Client: The target is a DUF1033 family protein from Bacillales: MYEIIYMRADYEPWWQFEGWEEHIQERKVFDCEKSAEAGLSELISRFRQECEHEAEKDGKFWAFWNVKEVCYCEDCAEDLQLFHGLIVMKDGKPHPFSKK

The starting nanobody is: QVQLVESGGGLVQAGGSLRLSCAASGRTFGISAMGWFRRAPGKEREFVATIIWSEGITFYTDSVKGRFTISRDHAKNTVSLQMNSLRPEDTAVYYCAAAFPLISPSDEDDYDYWGQGTRVTVSA

Computed backbone of the complex, before any changes:
């Protein structure tokens, strides 16, 4: 079972710090790898159009951000960088798609 | 454009302590992590420690675990490295680095901005 997770946090999605699941905004579930790949490509294309910056890790995590798009950190008493994160999940764990 | 300025280096006897500080200025918003690398005489620059700016989670190279502590101050855009139980092999130029974003803590190529370095000499 494949899922694409969209999350928003003041850190990149690849850290998966304790409690990271509270930042999930959307889960998309796919029947097969090909449909999941297509779904991810569409989301990446959309965020590339909307965001100034991006980074990717291990073929399973993407981060997108705009410098002026922030979220407030109560513990820090300041605004921090907001990241839009995408995660490829297979059977409940981050997992890259198969190599071609 | 981010400017990083290190301070706190010097000469210390083995077993002693030093505290390094690094202040970030300029366009500092969006720092994902700040950390320290060092270059000993005749060696390549190596990872020492880094801290994730938002969550305060830390990473250390094995040889400094338990002796060095990295910390951050959001209000001053400053990272500090408390170095205790210093050894002669800790002698190096210490460099502050900042990442936007950080992918791998130990990969110097992931850090976008660097200070000019501060020298630490630990005598036997």
């Amino acid at each position: 079972m494949y899922e694409i997770i969209y999350m928003r946090a003041d850190y990149e999605p690849w850290w998966q710090f304790e409690g990271w699941e509270e930042h999930i905004q959307e889960r998309k579930v796919f029947d097969c790898e090909k449909s999941a790949e297509a779904g991810l490509s569409e989301l990446i294309s959309r965020f590339r159009q909307e965001c100034e910056h991006e980074a990717e890790k291990d073929g399973k995590f993407w981060a997108f951000w705009n410098v002026k798009e922030v979220c407030y950190c109560e513990d820090c008493a300041e605004d921090l960088q907001l990241f839009h994160g995408l995660i490829v999940m297979k059977d409940g764990k981050p997992h890259p798609f198969s190599k071609k | 454009q981010v400017q990083l300025v290190e301070s706190g280096g010097g000469l210390v006897q083995a077993g002693g302590s030093l505290r390094l500080s690094c202040a970030a200025s300029g366009r500092t918003f969006g720092i994902s992590a700040m950390g320290w690398f060092r270059r000993a005489p005749g060696k390549e620059r190596e990872f020492v420690a880094t801290i994730i700016w938002s969550e305060g989670i830390t990473f250390y190279t094995d040889s400094v675990k338990g002796r060095f502590t990295i910390s951050r101050d959001h209000a001053k855009n400053t990272v500090s490295l408390q170095m205790n139980s210093l050894r002669p092999e800790d002698t190096a130029v210490y460099y502050c680095a900042a990442a936007f974003p950080l992918i791998s803590p130990s990969d110097e190529d992931d850090y976008d901005y660097w200070g000019q370095g501060t020298r630490v000499t630990v005598s036997a």

Consultant: Every structure and binding effect here is a computed prediction, presumably a reasonable guess, but not a measurement.

Client: Is binding enhanced by aspartate in place of the binder's Ser32?

Consultant: No, predicted binding is diminished. In the parent, the best design so far, this CDR1 serine hydrogen-bonds to target Glu12. The candidate has no reliable bound structure, but aspartate would plausibly replace that hydrogen bond with repulsion between two negative charges. Ser32 stays.

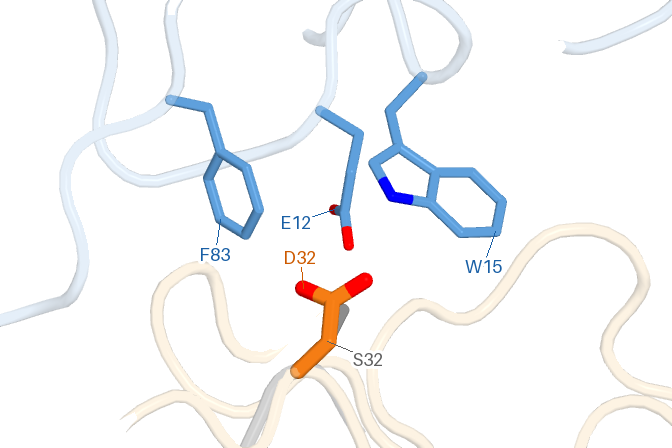
Aspartate (orange) in place of Ser32 (gray), overlaid on the parent's pose, with target Glu12, Trp15 and Phe83 (blue). In every panel, a dashed line is a polar contact in that particular model; some don't hold up in repeat predictions, and the text doesn't count them.

Client: Describe the change in predicted affinity with valine in place of Ile57 and leucine in place of Ile103.

Consultant: Predicted affinity rises sharply. In CDR2, the smaller valine still rests against target Phe17. In CDR3, leucine keeps the contact with target Trp14 and the backbone hydrogen bond to Lys57, though it loses the packing against that lysine. These contacts don't explain the gain, and neither mutation can be credited alone. Both carry forward in the new parent.

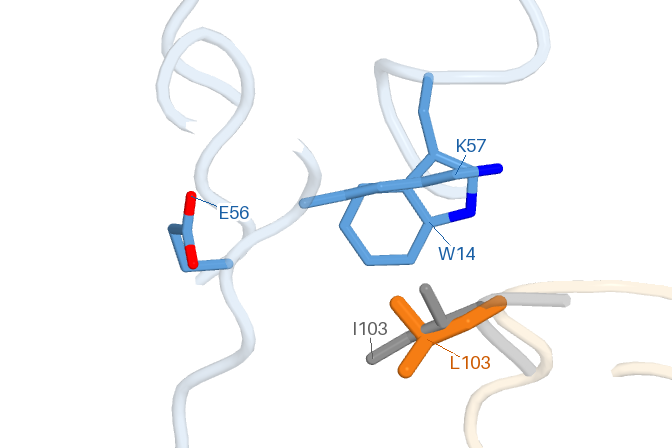
Leucine in place of Ile103, with target Trp14, Glu56 and Lys57.

Client: Would aspartate in place of Trp53 be worth keeping?

Consultant: No, modelled binding declines steeply. This CDR2 tryptophan hydrogen-bonds to target Glu78. Aspartate lacks the ring's hydrogen-bond donor and brings a like charge toward the glutamate, which may be why the candidate cannot be placed with confidence.

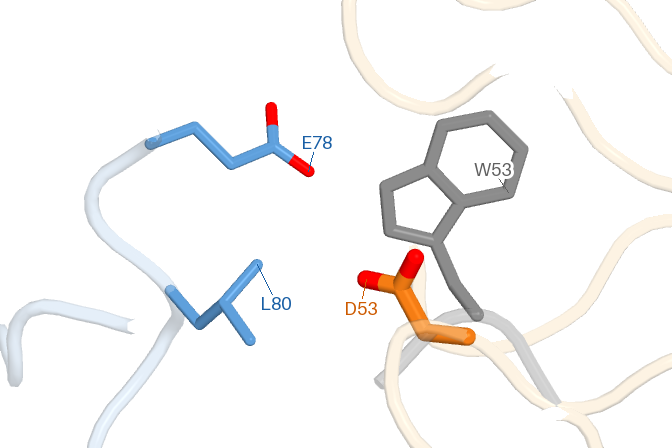
Aspartate in place of Trp53, with target Glu78 and Leu80.

Client: Tell me whether tyrosine in place of Ser54 leaves the candidate binding the target better or worse than the parent.

Consultant: Far worse, by prediction. Ser54, in CDR2, sits against target Asp10 and hydrogen-bonds to its backbone. Tyrosine also has a hydroxyl, but carries it beyond a bulky ring, probably too far out to make the same bond. No dependable complex emerges.

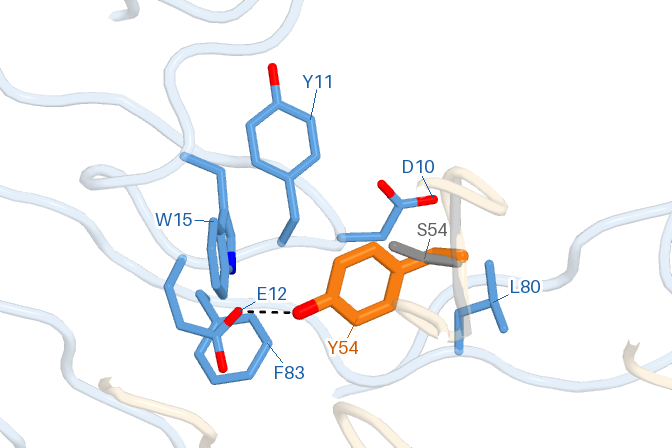
Tyrosine in place of Ser54, with target Asp10, Tyr11 and Glu12.

Client: Will the target be bound less tightly with leucine in place of Glu55?

Consultant: Yes, much less tightly in the prediction. This CDR2 glutamate lies against target Tyr11 and Phe17, close to the negative Asp10. Leucine removes the like charge and keeps both aromatic contacts, so the contacts don't account for the loss. An apparent charge conflict is not always worth removing.

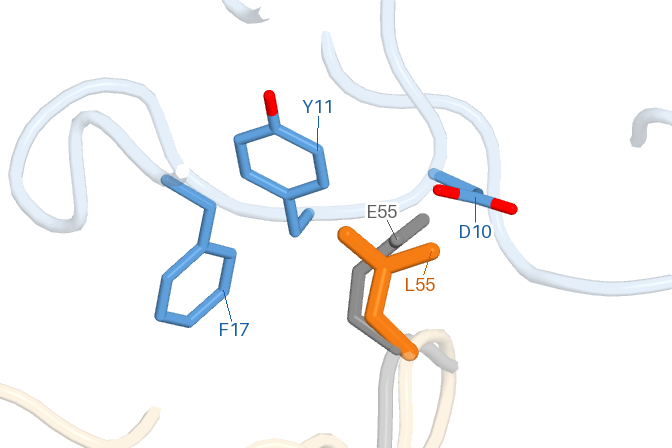
Leucine in place of Glu55, with target Asp10, Tyr11 and Phe17.

Client: Is binding enhanced by tyrosine in place of both Phe29 and Ser54?

Consultant: No, it is predicted to be greatly diminished. The parent's Phe29, in CDR1, touches target Val67, Val70, Leu80 and Gln81, while its Ser54 bonds to the target's Asp10 backbone. The candidate's placement is uncertain. Tyrosine at 54 already does badly alone, so this says little about position 29.

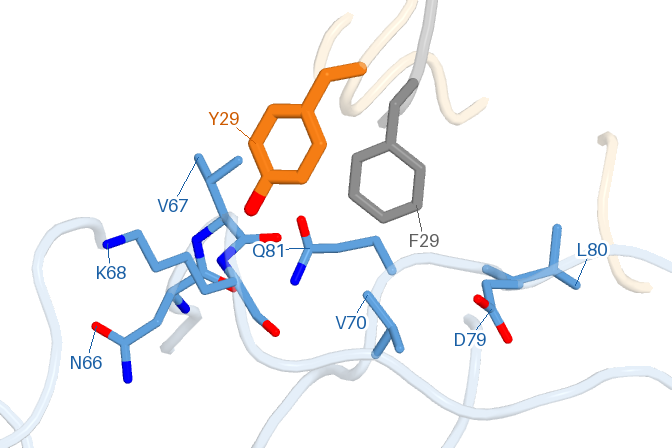
Tyrosine in place of Phe29, with target Val67, Val70, Leu80 and Gln81.

Client: How does predicted affinity change with leucine in place of Ser54?

Consultant: Predicted affinity falls a long way, and no trustworthy bound arrangement appears. Leucine's side chain cannot make serine's hydrogen bond to target Asp10. Together with the tyrosine result, this suggests the position needs a small polar residue that can approach the target's backbone closely.

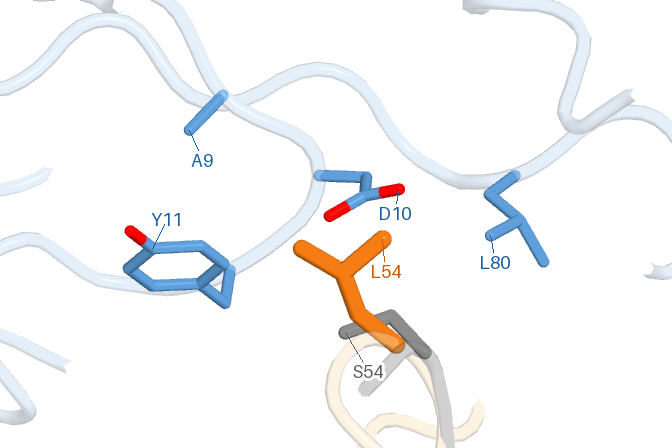
Leucine in place of Ser54, with target Ala9, Asp10 and Tyr11.

Client: Would tyrosine in place of Phe29, with isoleucine in place of Leu102, be worth adopting?

Consultant: No, expected binding declines heavily. Tyrosine still touches target Val67 and Val70 but loses Leu80 and Gln81. In CDR3, isoleucine preserves the backbone hydrogen bonds to target Glu12 and Trp14 and the packing against Trp15. The visible loss is at 29, but isoleucine's branching near the backbone could also strain the loop, so either mutation may be responsible.

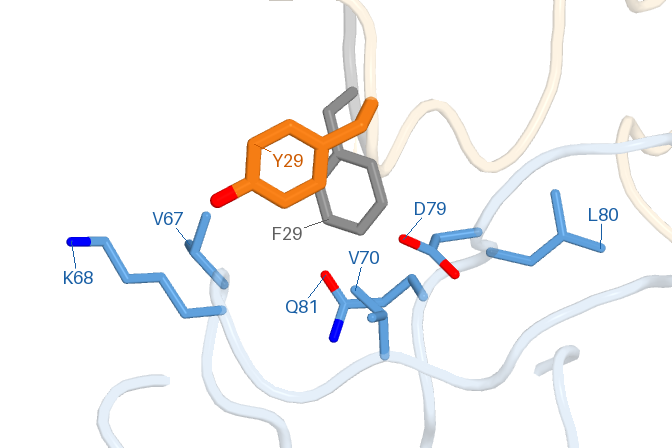
Tyrosine in place of Phe29, with target Val67, Val70, Leu80 and Gln81.

Client: Is binding better or worse with tyrosine in place of Pro105?

Consultant: Much worse, as modelled. This CDR3 proline lies against target Trp15. Proline both restrains a loop and fits well against aromatic rings, and tyrosine may sacrifice that shape. Its own contacts are unknown, because the candidate finds no convincing position on the target.

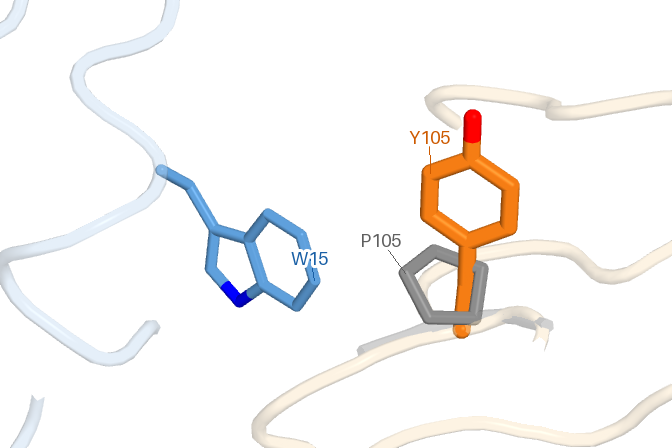
Tyrosine in place of Pro105, with target Trp15.

Client: Will the target be held less tightly with valine in place of Phe29 and methionine in place of Pro105?

Consultant: Yes, far less tightly by prediction, with no reliable complex. Valine may be too short to span the target patch around Val67 and Leu80, and flexible methionine gives up the rigid ring beside target Trp15. Their effects can't be separated.

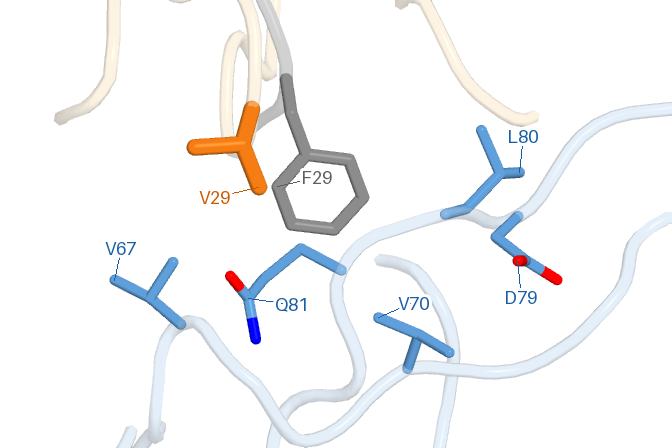
Valine in place of Phe29, with target Val67, Val70 and Leu80.

Client: Does phenylalanine in place of Pro101 enhance binding?

Consultant: No, computed binding is sharply diminished. Pro101, in CDR3, nestles against target Glu12 and Trp65. A large aromatic group could crowd that spot, and losing proline could loosen the neighbouring backbone, which hydrogen-bonds to the target. The candidate's structure is too uncertain to say which.

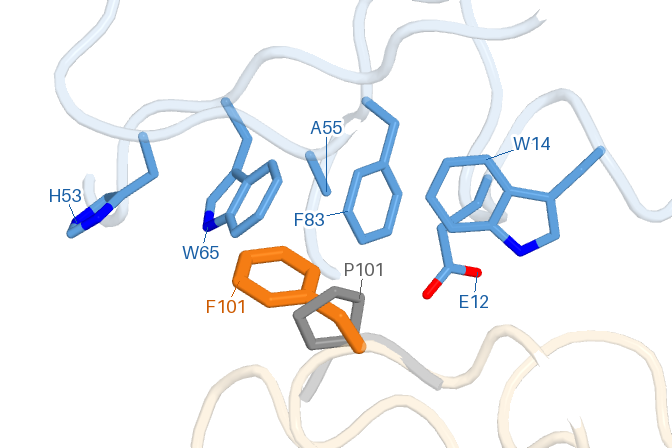
Phenylalanine in place of Pro101, with target Glu12, Trp14 and Trp65.

Client: Describe what leucine in place of Phe100 does to predicted affinity.

Consultant: Predicted affinity rises. This CDR3 phenylalanine makes no consistent contact, whereas leucine packs against target Trp65 and Phe83, both on strands. The smaller, nonplanar side chain presumably fits those rings better.

Binder Ser32 also gains contact with target Phe83, and binder Pro101 with target Trp14, while binder Phe29 lets go of target Val67, Leu80 and Gln81. This candidate becomes the parent.

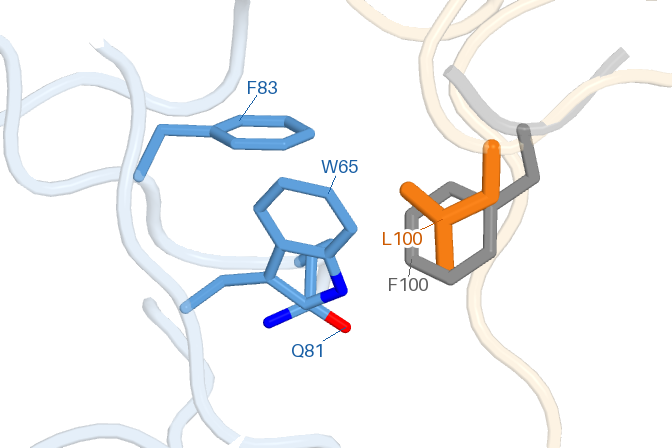
Leucine in place of Phe100, with target Trp65, Gln81 and Phe83.

Client: Would arginine in place of Leu100 and valine in place of Pro101 be worth keeping?

Consultant: No, predicted binding declines severely. The parent's pair covers target Glu12, Trp14, Trp65 and Phe83, but neither replacement holds a lasting contact. The binder shifts, its Ser32 and Leu102 lose their hydrogen bonds to target Glu12, and Ser32 leaves target Phe83. A charge at a hydrophobic patch and a less constrained loop could both contribute.

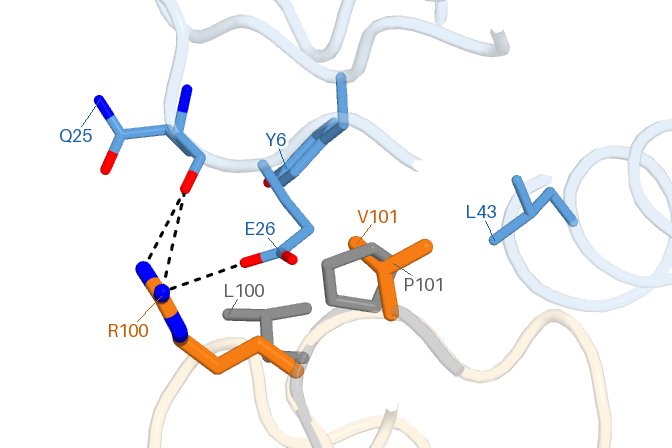
Arginine in place of Leu100 and valine in place of Pro101, with the parent overlaid on the candidate's pose and target Tyr6, Gln25, Glu26 and Leu43 drawn.

Client: Tell me whether the candidate with glutamate in place of Pro101 and serine in place of Leu103 binds the target better or worse than the parent.

Consultant: Far worse in the prediction, with no settled placement. Glutamate would put a negative charge where proline meets target Glu12, Trp14 and Trp65. Serine would remove most of the side chain that, in this parent, lies against target Trp14 and Lys57. Either could be costly.

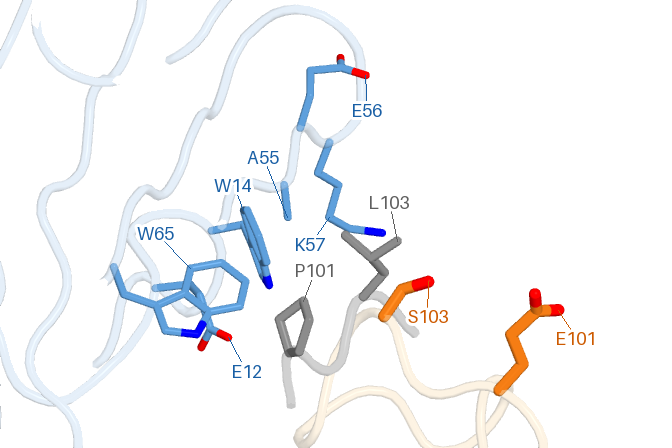
Glutamate in place of Pro101 and serine in place of Leu103, with target Glu12, Trp14, Lys57 and Trp65.

Client: Will binding be looser with phenylalanine in place of Leu100 and tryptophan in place of Leu103?

Consultant: Yes, it is expected to be much looser. Restoring phenylalanine undoes the favorable mutation beside target Trp65 and Phe83. Yet the previous parent has a defined bound position with Phe100, and this candidate has none, suggesting that tryptophan also fits poorly beside target Trp14 and Lys57.

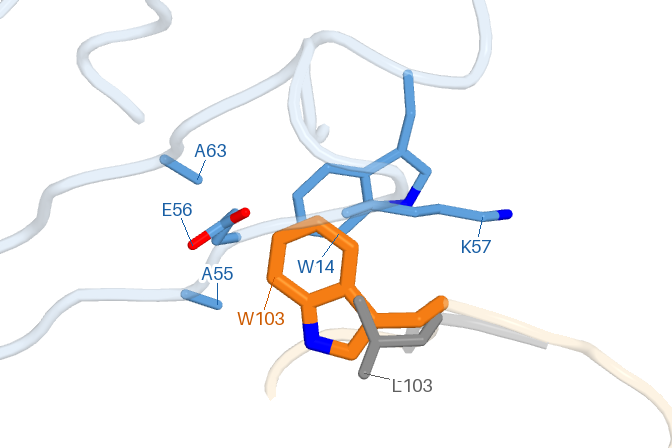
Tryptophan in place of Leu103, with target Trp14, Glu56 and Lys57.

Client: Is binding enhanced by leucine in place of Ser54 and phenylalanine in place of Leu103?

Consultant: No, modelled binding is strongly diminished, and the complex is unresolved. Leucine at 54, unable to hydrogen-bond to target Asp10 as serine does, is already damaging alone. Whether phenylalanine could take over the packing against target Trp14 and Lys57 remains open.

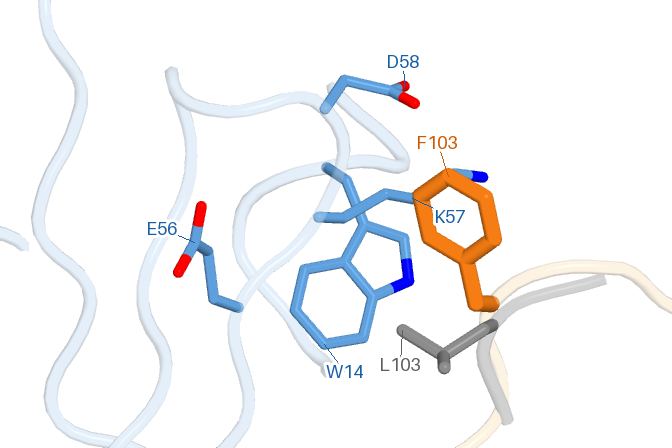
Phenylalanine in place of Leu103, with target Trp14, Lys57 and Asp58.

Client: What happens to predicted affinity with phenylalanine in place of Ile52 and histidine in place of Leu100?

Consultant: Predicted affinity falls steeply, leaving no credible structure to inspect. Ile52, in CDR2, contacts target Trp15 and Phe17, where phenylalanine may be too bulky. Histidine is flatter and more polar than leucine, and may suit target Trp65 and Phe83 less well. Neither mutation is tested alone.

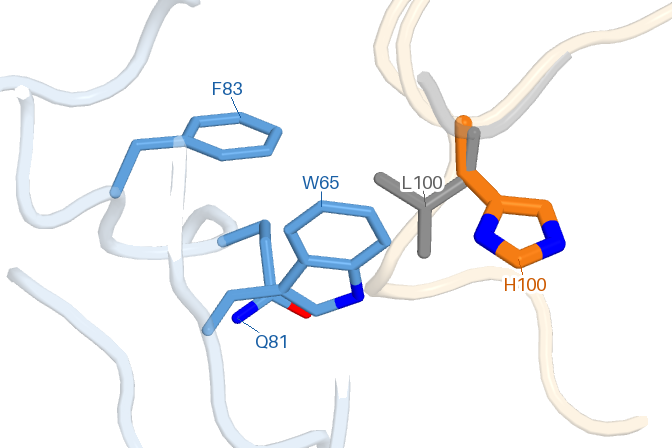
Histidine in place of Leu100, with target Trp65, Gln81 and Phe83.

Client: If tyrosine in place of Phe59 and serine in place of Pro101 were adopted, would they be worth keeping?

Consultant: No, computed binding declines greatly. Phe59, in CDR2, leans on target Trp15, where an added hydroxyl might lack a partner. Serine would give up proline's rigidity and some of its surface against target Glu12, Trp14 and Trp65. With two mutations and no secure placement, the cause stays uncertain.

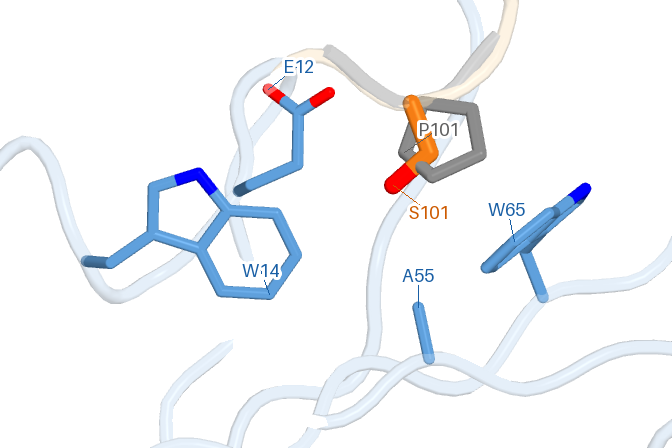
Serine in place of Pro101, with target Glu12, Trp14 and Trp65.

Client: Which candidate is best overall?

Consultant: The one with valine in place of Ile57 and leucine in place of both Phe100 and Ile103. It is predicted to bind far better than the start, with a confidently modelled interface: QVQLVESGGGLVQAGGSLRLSCAASGRTFGISAMGWFRRAPGKEREFVATIIWSEGVTFYTDSVKGRFTISRDHAKNTVSLQMNSLRPEDTAVYYCAAALPLLSPSDEDDYDYWGQGTRVTVSA

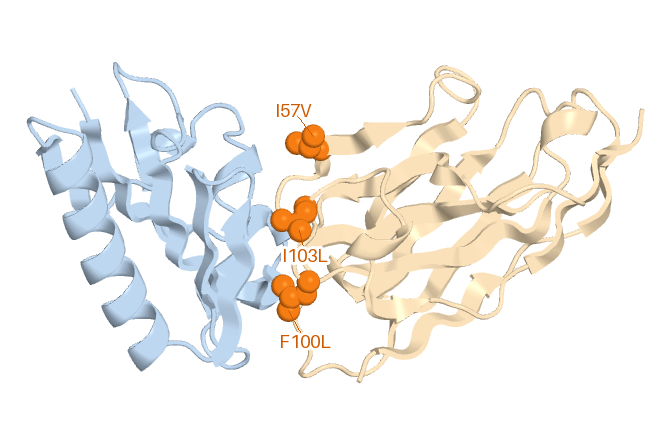
The whole final complex, with the target pale blue, the binder pale orange, and binder Val57, Leu100 and Leu103 as orange spheres.

Client: What does this target want from a binder?

Consultant: The predictions favor closely fitting hydrophobic side chains against its aromatic residues. In CDR3, that means leucine at 100 for target Trp65 and Phe83, proline at 101 and leucine at 103 for target Trp14, and leucine at 102 and proline at 105 for target Trp15. That loop's backbone also hydrogen-bonds to target Glu12, Trp14 and Lys57. The binder's Ile52, Val57 and Phe59 cover target Trp15 and Phe17.

At the target's acidic residues, they favor hydrogen-bond donors: small serines at 32 and 54 for target Glu12 and the Asp10 backbone, and the binder's Trp53 and framework His74 for target Glu78. They also favor keeping binder Glu55 despite its charge.

They argue against aspartate at 32 or 53, bulky residues at 54, and replacing either CDR3 proline. Polar residues at 100 and aromatics or serine at 103 also fare badly, though only in paired mutations, so those warnings are less certain.